Mutating a nanobody against a DUF952 domain protein

The target, a DUF952 domain-containing protein from Chitinophagaceae: MIYHVLKKADWENALQQGVYKPASLSTEGFIHASKATQVAGVLQRYFKNEKDLLLLHINEHALLEPFTYEFSESVNDEFPHIFGPMNLDAVINVEPI

The starting nanobody: QVQLQESGGGLVQPGGSLRLSCIASGRTSSIFIMGWFRQVPGKERTFVSGIFPSRGLKYYVNSVKGRFTISRDRAKNTVYLQMNSLKPEDTAVYYCAALGRSSLSWYWGQGTQVTVSS

Computed backbone of the complex, before any changes:
């Protein structure tokens, strides 16, 4: 199980399109994801003072695109990165946060 | 190939109710997510509600939350949209939509007209 924090509006756009293609795909080449234990830190570092957030619960074994764990020197930890558009059938829960 | 056929549209007064149905046929074992979109003339189709495989996980856009209920009968390959407390702004063509396993775009039905007016 891996996790992804996004704005409600971005999730609704993914539903509209039938696939999730966040800006990070074009700017960084991958979608940022997290282990369960990393979610709190992600919220603090990148989503401080943000409203209308959702947490996606993702079955990594259902992803069409490859994912790999990559090291982040700034956090001194490994994070899962998804290297392509995310198929919506990989999402097993959508949790308001 | 999957074919989607909607029914249950019609004319209703504000505050009224309608129940839409969608029957899927063809290669239905590949269907993973089913949902509803709607289209007002001159605008693109917009997402309304969807039902996901994980224990009937359901999602609704804010404008219909609390008024519309999506449900699914997997044995009949049928999805329903119960629409209560209908408003004139709900007037649209309603399309059934499906995503297959590992699909990256929606598959569309023919649409059914819903008109809410006094």
């Amino acid at each position: 199980m891996i996790y992804h924090v996004l704005k409600k509006a971005d999730w609704e756009n993914a539903l509209q399109q039938g696939v999730y293609k966040p800006a990070s795909l074009s700017t960084e080449g991958f979608i940022h994801a997290s282990k369960a234990t990393q979610v709190a830190g992600v919220l603090q570092r990148y989503f401080k003072n943000e409203k209308d957030l959702l947490l996606l619960h993702i079955n990594e074994h259902a992803l069409l695109e490859p994912f790999t764990y990559e090291f982040s020197e700034s956090v001194n930890d490994e994070f899962p990165h998804i290297f392509g558009p995310m198929n919506l059938d990989a999402v097993i829960n959508v949790e308001p946060i | 190939q999957v074919q989607l056929q909607e029914s249950g549209g019609g004319l209703v007064q504000p505050g009224g109710s309608l129940r839409l149905s969608c029957i899927a046929s063809g290669r239905t074992s590949s269907i993973f997510i089913m949902g509803w979109f709607r289209q007002v003339p001159g605008k693109e189709r917009t997402f309304v509600s969807g039902i996901f495989p994980s224990r009937g996980l359901k999602y609704y856009v804010n404008s219909v939350k609390g008024r519309f209920t999506i449900s699914r009968d997997r044995a009949k390959n049928t999805v329903y949209l119960q629409m209560n407390s209908l408003k004139p702004e709900d007037t649209a063509v309603y399309y059934c939509a499906a995503l297959g396993r590992s699909s990256l775009s929606w598959y569309w039905g023919q649409g059914t007209q819903v008109t809410v007016s006094s």

The site includes the target's helical stretch from Lys8 to Gln17, the following Gly18 and Val19, Ala62 and Leu64, and the segment from Pro85 to Val94. Initially, the binder's CDR2 lies against target Trp11, Glu12, Leu15, Ile92 and Asn93. Its CDR1 and CDR3 meet around target Leu88 and Asp89, while its framework reaches target Lys8, Leu15 and Gln16.

All structures and binding effects here are model predictions, not experimental findings. Numbering runs sequentially along each chain rather than by an antibody scheme. Each mutant is made from, and compared with, the best design so far.

1. Q: How is binding affected by Ser54Arg with Leu104Gln? A: Positively, in the prediction, and both mutations carry forward. In CDR2, Arg54 trades serine's hydrogen bond to the target's Ile92 backbone for packing against that residue. In CDR3, Gln104 keeps leucine's contacts with target Val19, Leu64 and Asn87. Binder Leu57, Tyr59 and Arg101 also gain contacts, so the benefit may be indirect.

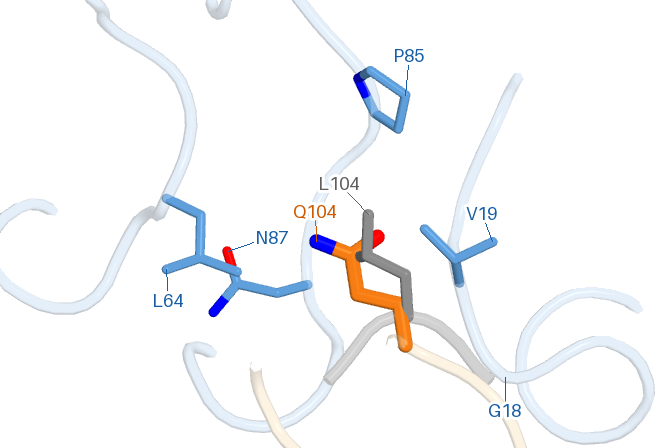
Leu104Gln near target Val19, Leu64 and Asn87, with the old side chain gray, the new one orange and target residues blue. Only one of the repeated predictions is pictured each time, with dashes for its possible hydrogen bonds; the text follows the consensus of the predictions, so the two can differ.

2. Q: What happens to binding if we go with Arg55Asn and Trp106Tyr? A: Predicted binding gets much weaker. In CDR3, Tyr106 preserves tryptophan's hydrogen bond to the target's Leu15 backbone and its contact with Gly18. In CDR2, Asn55 hydrogen-bonds to the backbone of target Ile92, which arginine only grazed. However, binder Arg54 and Leu57 leave Ile92, and Phe52 leaves target Leu15, suggesting a costly loop shift.

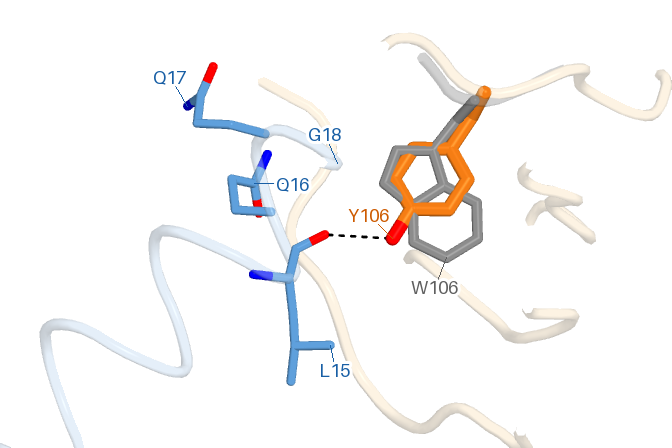
Trp106Tyr beside target Leu15 to Gly18.

3. Q: Is the mutant with Phe52Ile, Pro53Gly and Tyr59Asn worth pursuing for binding? A: No, it is predicted to bind far worse, and no reliable complex emerges. These CDR2 mutations remove both aromatic rings covering target Trp11 and Leu15, plus tyrosine's hydrogen bond to target Glu12. Smaller side chains probably leave that hydrophobic patch uncovered, and glycine may loosen the loop.

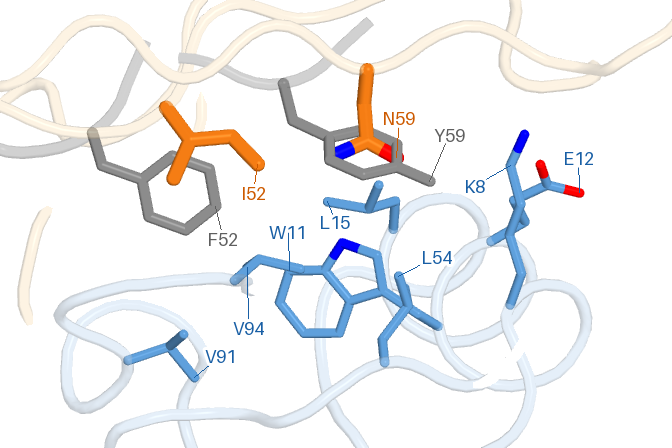
Tyr59Asn and Phe52Ile near target Trp11, Glu12 and Leu15.

4. Q: What would you expect Arg54Asn, Tyr59Leu and Leu99Met to do to binding strength? A: Probably weaken it greatly; the model cannot place this binder with confidence. Leu59 is hydrophobic but lacks tyrosine's flat ring and hydroxyl. Arg54's packing on target Ile92 and CDR3 Leu99's on target Gly18 and Leu88 are also at stake, so the cause is unresolved.

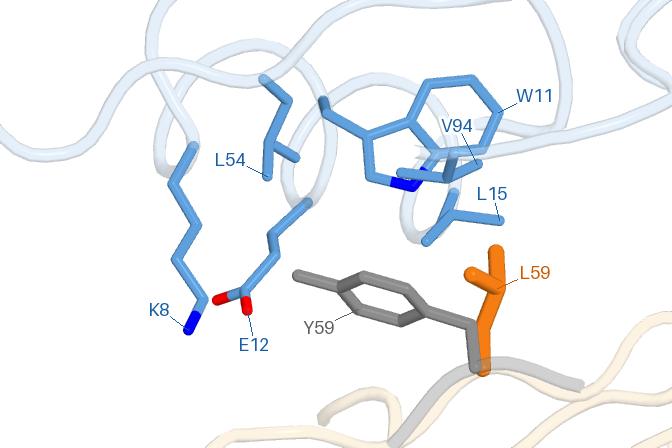
Tyr59Leu laid onto the earlier design's pose, near target Trp11, Glu12 and Leu15.

5. Q: Do Arg55Asn and Gly56Asn undermine what the best design so far does well? A: Yes, predicted binding falls. Position 56 stays clear of the target, while Asn55 again bonds to the target's Ile92 backbone. Binder Phe52, Arg54 and Leu57 lose the same packing as in mutant 2, which points to the shared Arg55Asn.

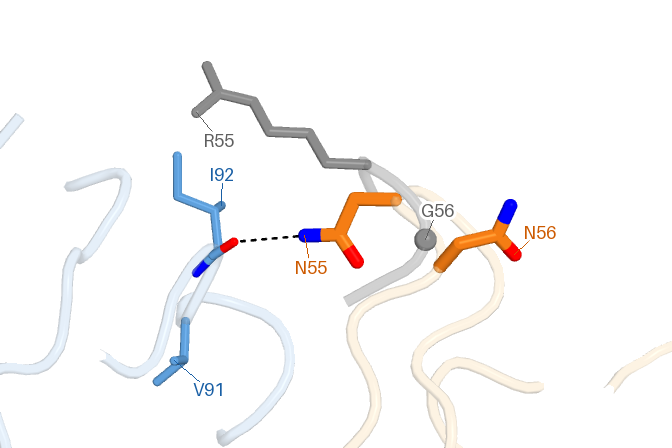
Arg55Asn and Gly56Asn near target Val91 and Ile92.

6. Q: How is binding affected by Pro53Leu, Gln104Phe and Trp106Tyr? A: Very negatively, the model predicts. Phe104 keeps glutamine's partners, and Tyr106 adds packing on target Leu15. The losses lie in CDR2: Leu53 drops proline's faint contact with target Asp89, Arg54 and Leu57 leave target Ile92, and Tyr59 leaves target Val94. Replacing the rigid proline may contribute, but this is not isolated.

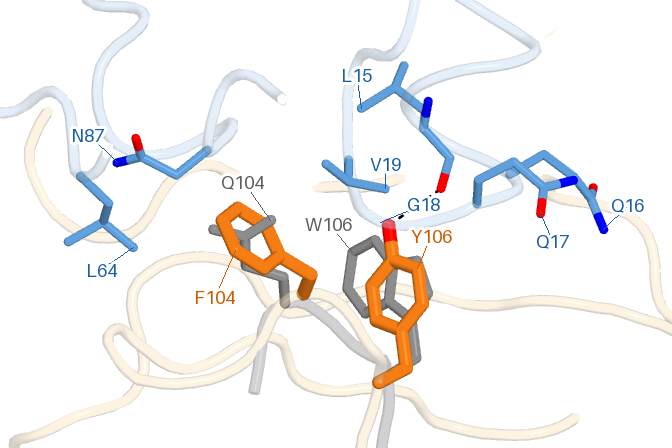
Gln104Phe and Trp106Tyr near target Leu15, Gly18, Val19, Leu64 and Asn87.

7. Q: What happens to binding if we go with Arg54Met and Tyr59Phe? A: It gets much weaker in the model. Phe59 still covers target Trp11, Leu15 and Val94 but, lacking a hydroxyl, loses target Glu12. Met54 gives up arginine's contact with target Ile92, and other contacts rearrange. The ring seems enough to keep a pose, while the hydroxyl may add strength.

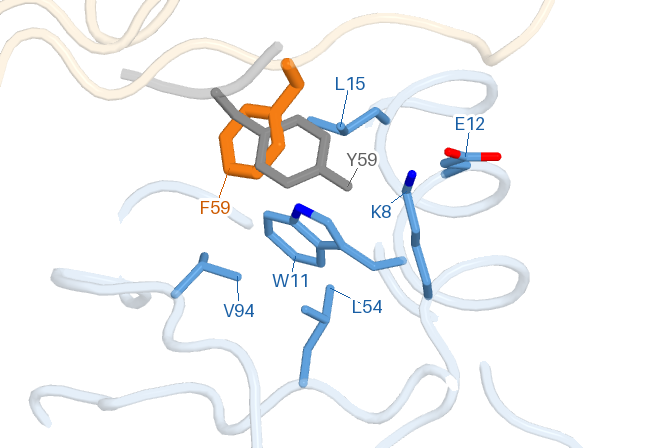
Tyr59Phe near target Trp11, Glu12, Leu15 and Val94.

8. Q: Is the Pro53Asn, Leu57Trp and Tyr59Asn mutant worth pursuing for binding? A: No, its predicted binding is far worse, with no dependable pose. Asn59 is probably too short to span tyrosine's patch. Bulky tryptophan may also fit poorly where Leu57 rested along target Val91, Ile92 and Asn93.

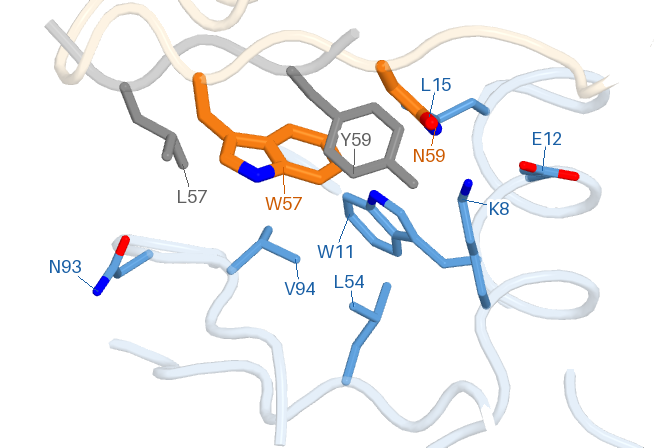
Tyr59Asn and Leu57Trp near target Trp11, Glu12, Leu15 and Asn93.

9. Q: What would you expect from Arg54Trp, Tyr59Leu and Leu99Ile? A: Probably much weaker binding, as the predicted pose becomes uncertain. Tryptophan adds bulk beside target Ile92, and isoleucine changes the branching beside target Gly18 and Leu88. Mutant 4 fares similarly with different residues at both positions, casting suspicion on Tyr59Leu.

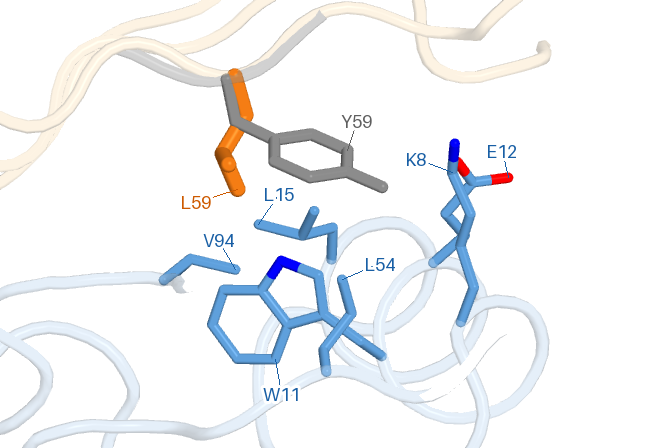
Tyr59Leu laid onto the earlier design's pose, near target Trp11, Leu15 and Val94.

10. Q: Do Ile33Thr and Arg101Lys undermine the best design so far? A: Yes, severely, by prediction. In CDR1, Ile33 packed against target Leu88 and Asp89; the smaller threonine only brushes Asp89. In CDR3, Arg101 formed a salt bridge with Asp89, hydrogen-bonded to the target's Ala62 backbone and lay against Leu64; lysine merely grazes Leu64. Charge alone seems insufficient, perhaps because arginine's broad guanidinium group can serve several partners.

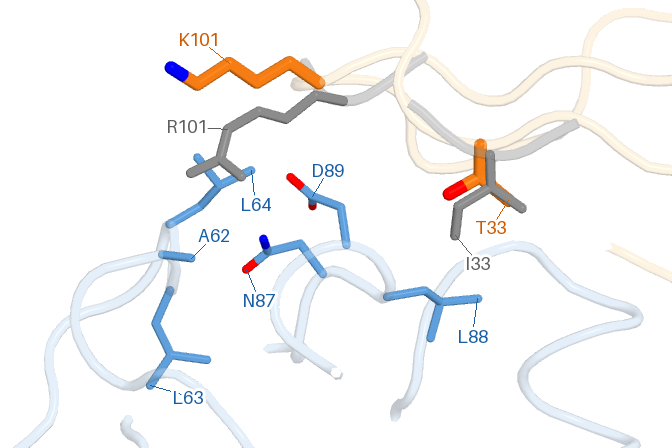
Arg101Lys and Ile33Thr near target Ala62, Leu64, Leu88 and Asp89.

11. Q: How is binding affected by Arg54Gly with Tyr59Leu? A: Negatively, by a large predicted margin, and no trustworthy pose is found. Glycine removes the side chain that met target Ile92. Still, leucine at 59 accompanies a lost pose whether position 54 holds asparagine, tryptophan or glycine, making the missing tyrosine the likelier cause.

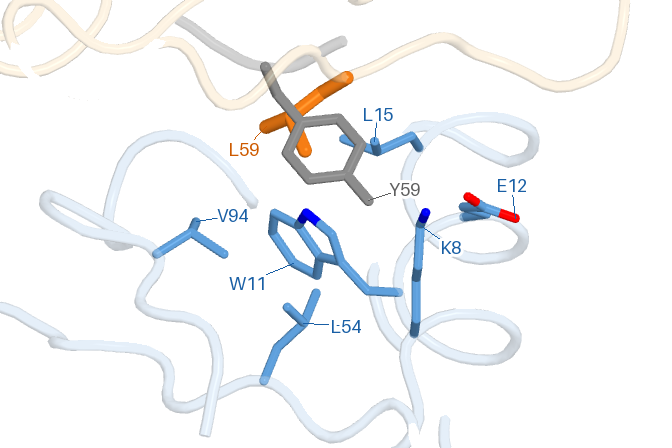
Tyr59Leu near target Trp11, Glu12, Leu15 and Val94.

12. Q: What happens to binding if we go with Ser29Phe, Ser103Thr and Trp106Tyr? A: Predicted binding improves, and all three carry forward. Positions 29 in CDR1 and 103 in CDR3 make no lasting target contact before or after. Tyr106 keeps tryptophan's contacts, and binder Phe32 leaves target Asp89, so the contacts do not explain the gain. Tyr106 is evidently tolerated, suggesting that mutants 2 and 6 suffer from their other mutations.

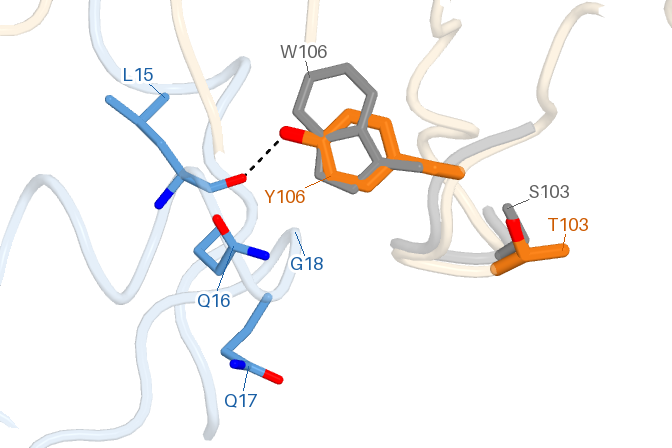
Trp106Tyr and Ser103Thr, with target Leu15 to Gly18.

13. Q: Is the Ile33Leu, Arg55Asn and Ser105Leu mutant worth pursuing for binding? A: No, it is predicted to bind much worse. Leu33 abandons target Leu88 and Asp89, though binder Phe32 steps in. Position 105 in CDR3 stays off the target. Asn55 makes its usual backbone bond, but binder Leu57 leaves target Ile92 and Phe52 loses both target Trp11 and Leu15, plausibly the main cost.

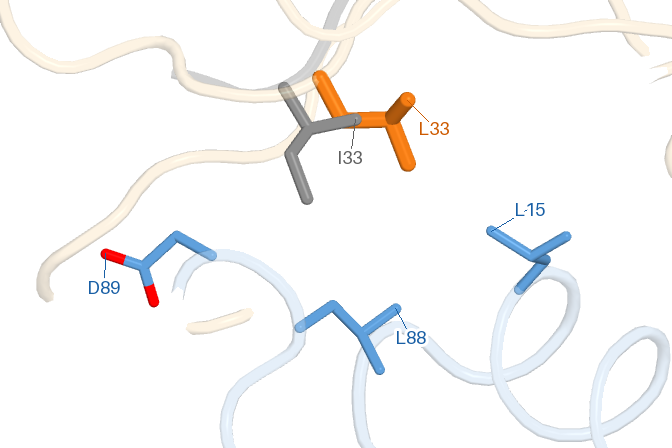
Ile33Leu near target Leu15, Leu88 and Asp89.

14. Q: What would you expect Arg55Asn and Gly56Asn to do on this newer background? A: Probably nothing; predicted binding is about the same, and neither is kept. Asn55 bonds to the target's Ile92 backbone, Asn56 stays clear, and binder Phe52 loses target Leu15. Unlike in mutant 5, binder Leu57 holds on to Ile92, which may explain the milder result.

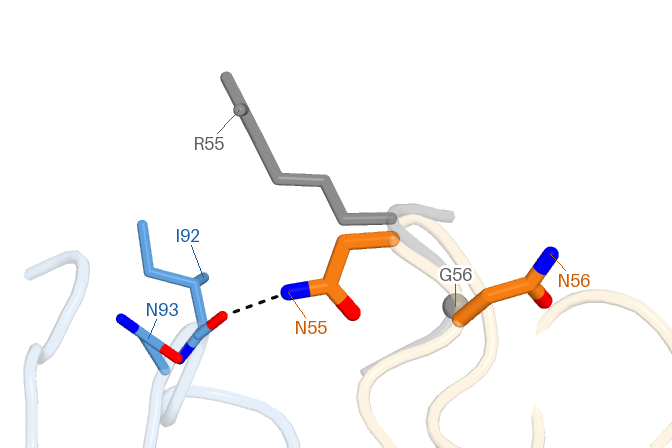
Arg55Asn and Gly56Asn near target Ile92 and Asn93.

15. Q: Do Ile33Leu, Pro53Leu and Ser105Leu undermine the best design so far? A: No, the mutant keeps pace in the prediction, though it is not adopted. Leu33 only grazes target Leu15, and Leu53 and Leu105 make no stable contact. Binder Phe32 and Phe52 take up target Leu88, perhaps offsetting contacts lost by Leu57, Leu99 and Arg101. Pro53 therefore appears replaceable here.

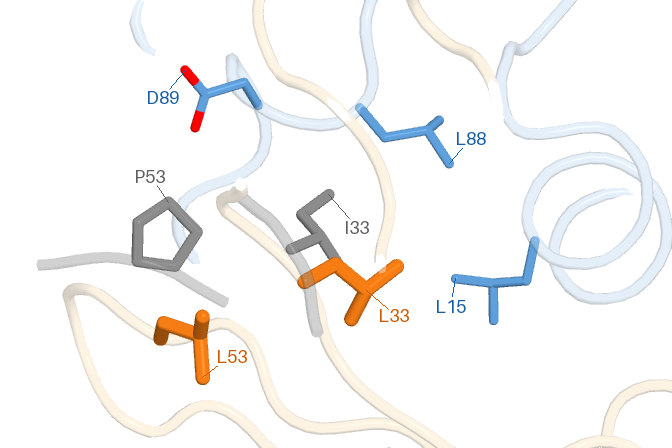
Ile33Leu and Pro53Leu near target Leu15, Leu88 and Asp89.

16. Q: How is binding affected by Ile33Leu with Leu57Trp? A: Very negatively, according to the model. Trp57 only skims target Asn93, where leucine packed along Val91 to Asn93. Leu33 again leaves target Leu88, and binder Tyr59 and Arg101 lose some contacts. Since mutant 15 tolerates Ile33Leu, the oversized tryptophan is the stronger suspect.

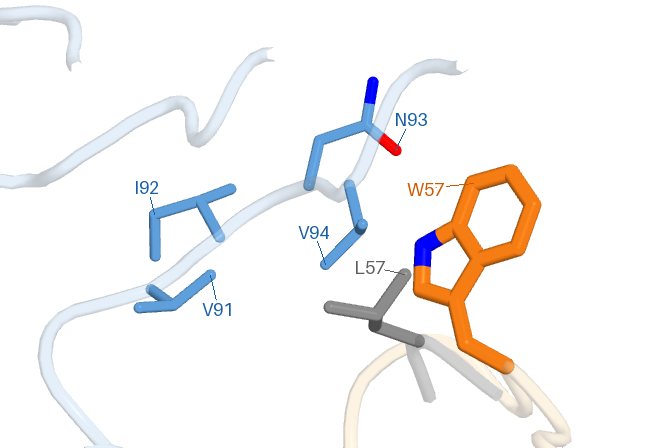
Leu57Trp beside target Val91 to Val94.

17. Q: What happens to binding if we go with Ile33Val, Phe52Thr and Tyr106Asp? A: Predicted binding gets far weaker, and no convincing complex forms. All three side chains shrink. Valine offers target Leu88 less surface, threonine removes a ring from target Trp11 and Leu15, and aspartate puts a charge where a ring lay on target Gly18. Any of these could contribute.

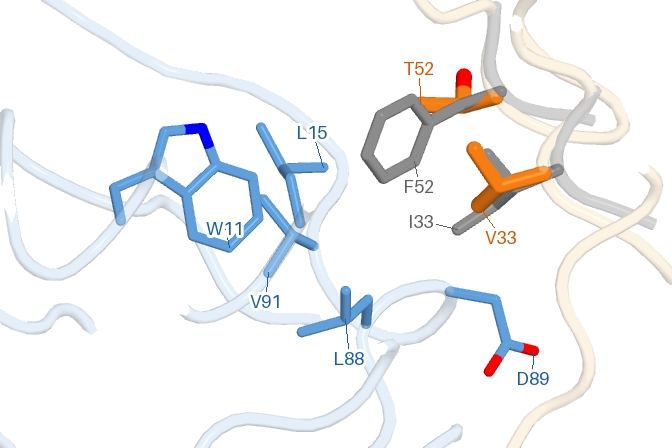
Phe52Thr and Ile33Val laid onto the earlier design's pose, near target Trp11, Leu15 and Leu88.

The best design overall is mutant 12, combining Ser29Phe, Ser54Arg, Ser103Thr, Leu104Gln and Trp106Tyr. Its interface is modelled with confidence, and its predicted binding is far better than at the start.

Final sequence: QVQLQESGGGLVQPGGSLRLSCIASGRTFSIFIMGWFRQVPGKERTFVSGIFPRRGLKYYVNSVKGRFTISRDRAKNTVYLQMNSLKPEDTAVYYCAALGRSTQSYYWGQGTQVTVSS

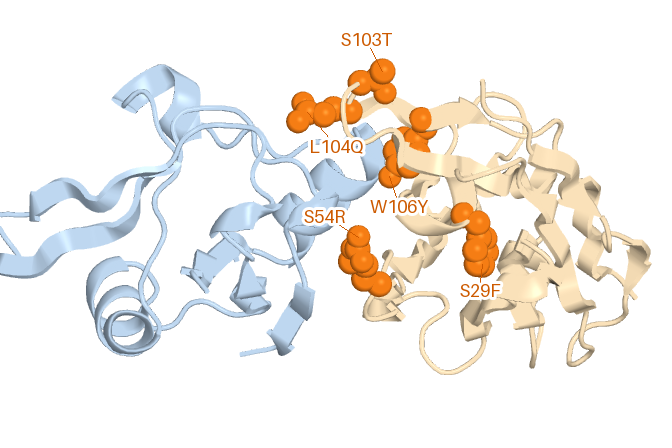
The final complex, with the target pale blue, the binder pale orange and the changed side chains as orange spheres.

What does this target want? The predictions favor aromatic rings at binder positions 52 and 59 over target Trp11 and Leu15, with Tyr59 also hydrogen-bonding to target Glu12. They favor Leu57 along target Val91 to Asn93, Arg101 between target Asp89 and Ala62, and hydrophobic cover for target Leu88, supplied by Ile33 and Leu99. Binder position 106 accepts tyrosine or tryptophan, both able to bond to the target's Leu15 backbone. The untested framework residues Phe37, Arg45, Phe47 and Asn62 complete the interface at target Lys8, Leu15 and Gln16.

Although mutations always come in groups, the predictions argue against replacing Tyr59, shrinking Phe52, putting tryptophan at 57, or pairing Lys101 with Thr33. They also discourage trading CDR2 packing for a new hydrogen bond, as seen with Asn55, which never accompanies a predicted gain.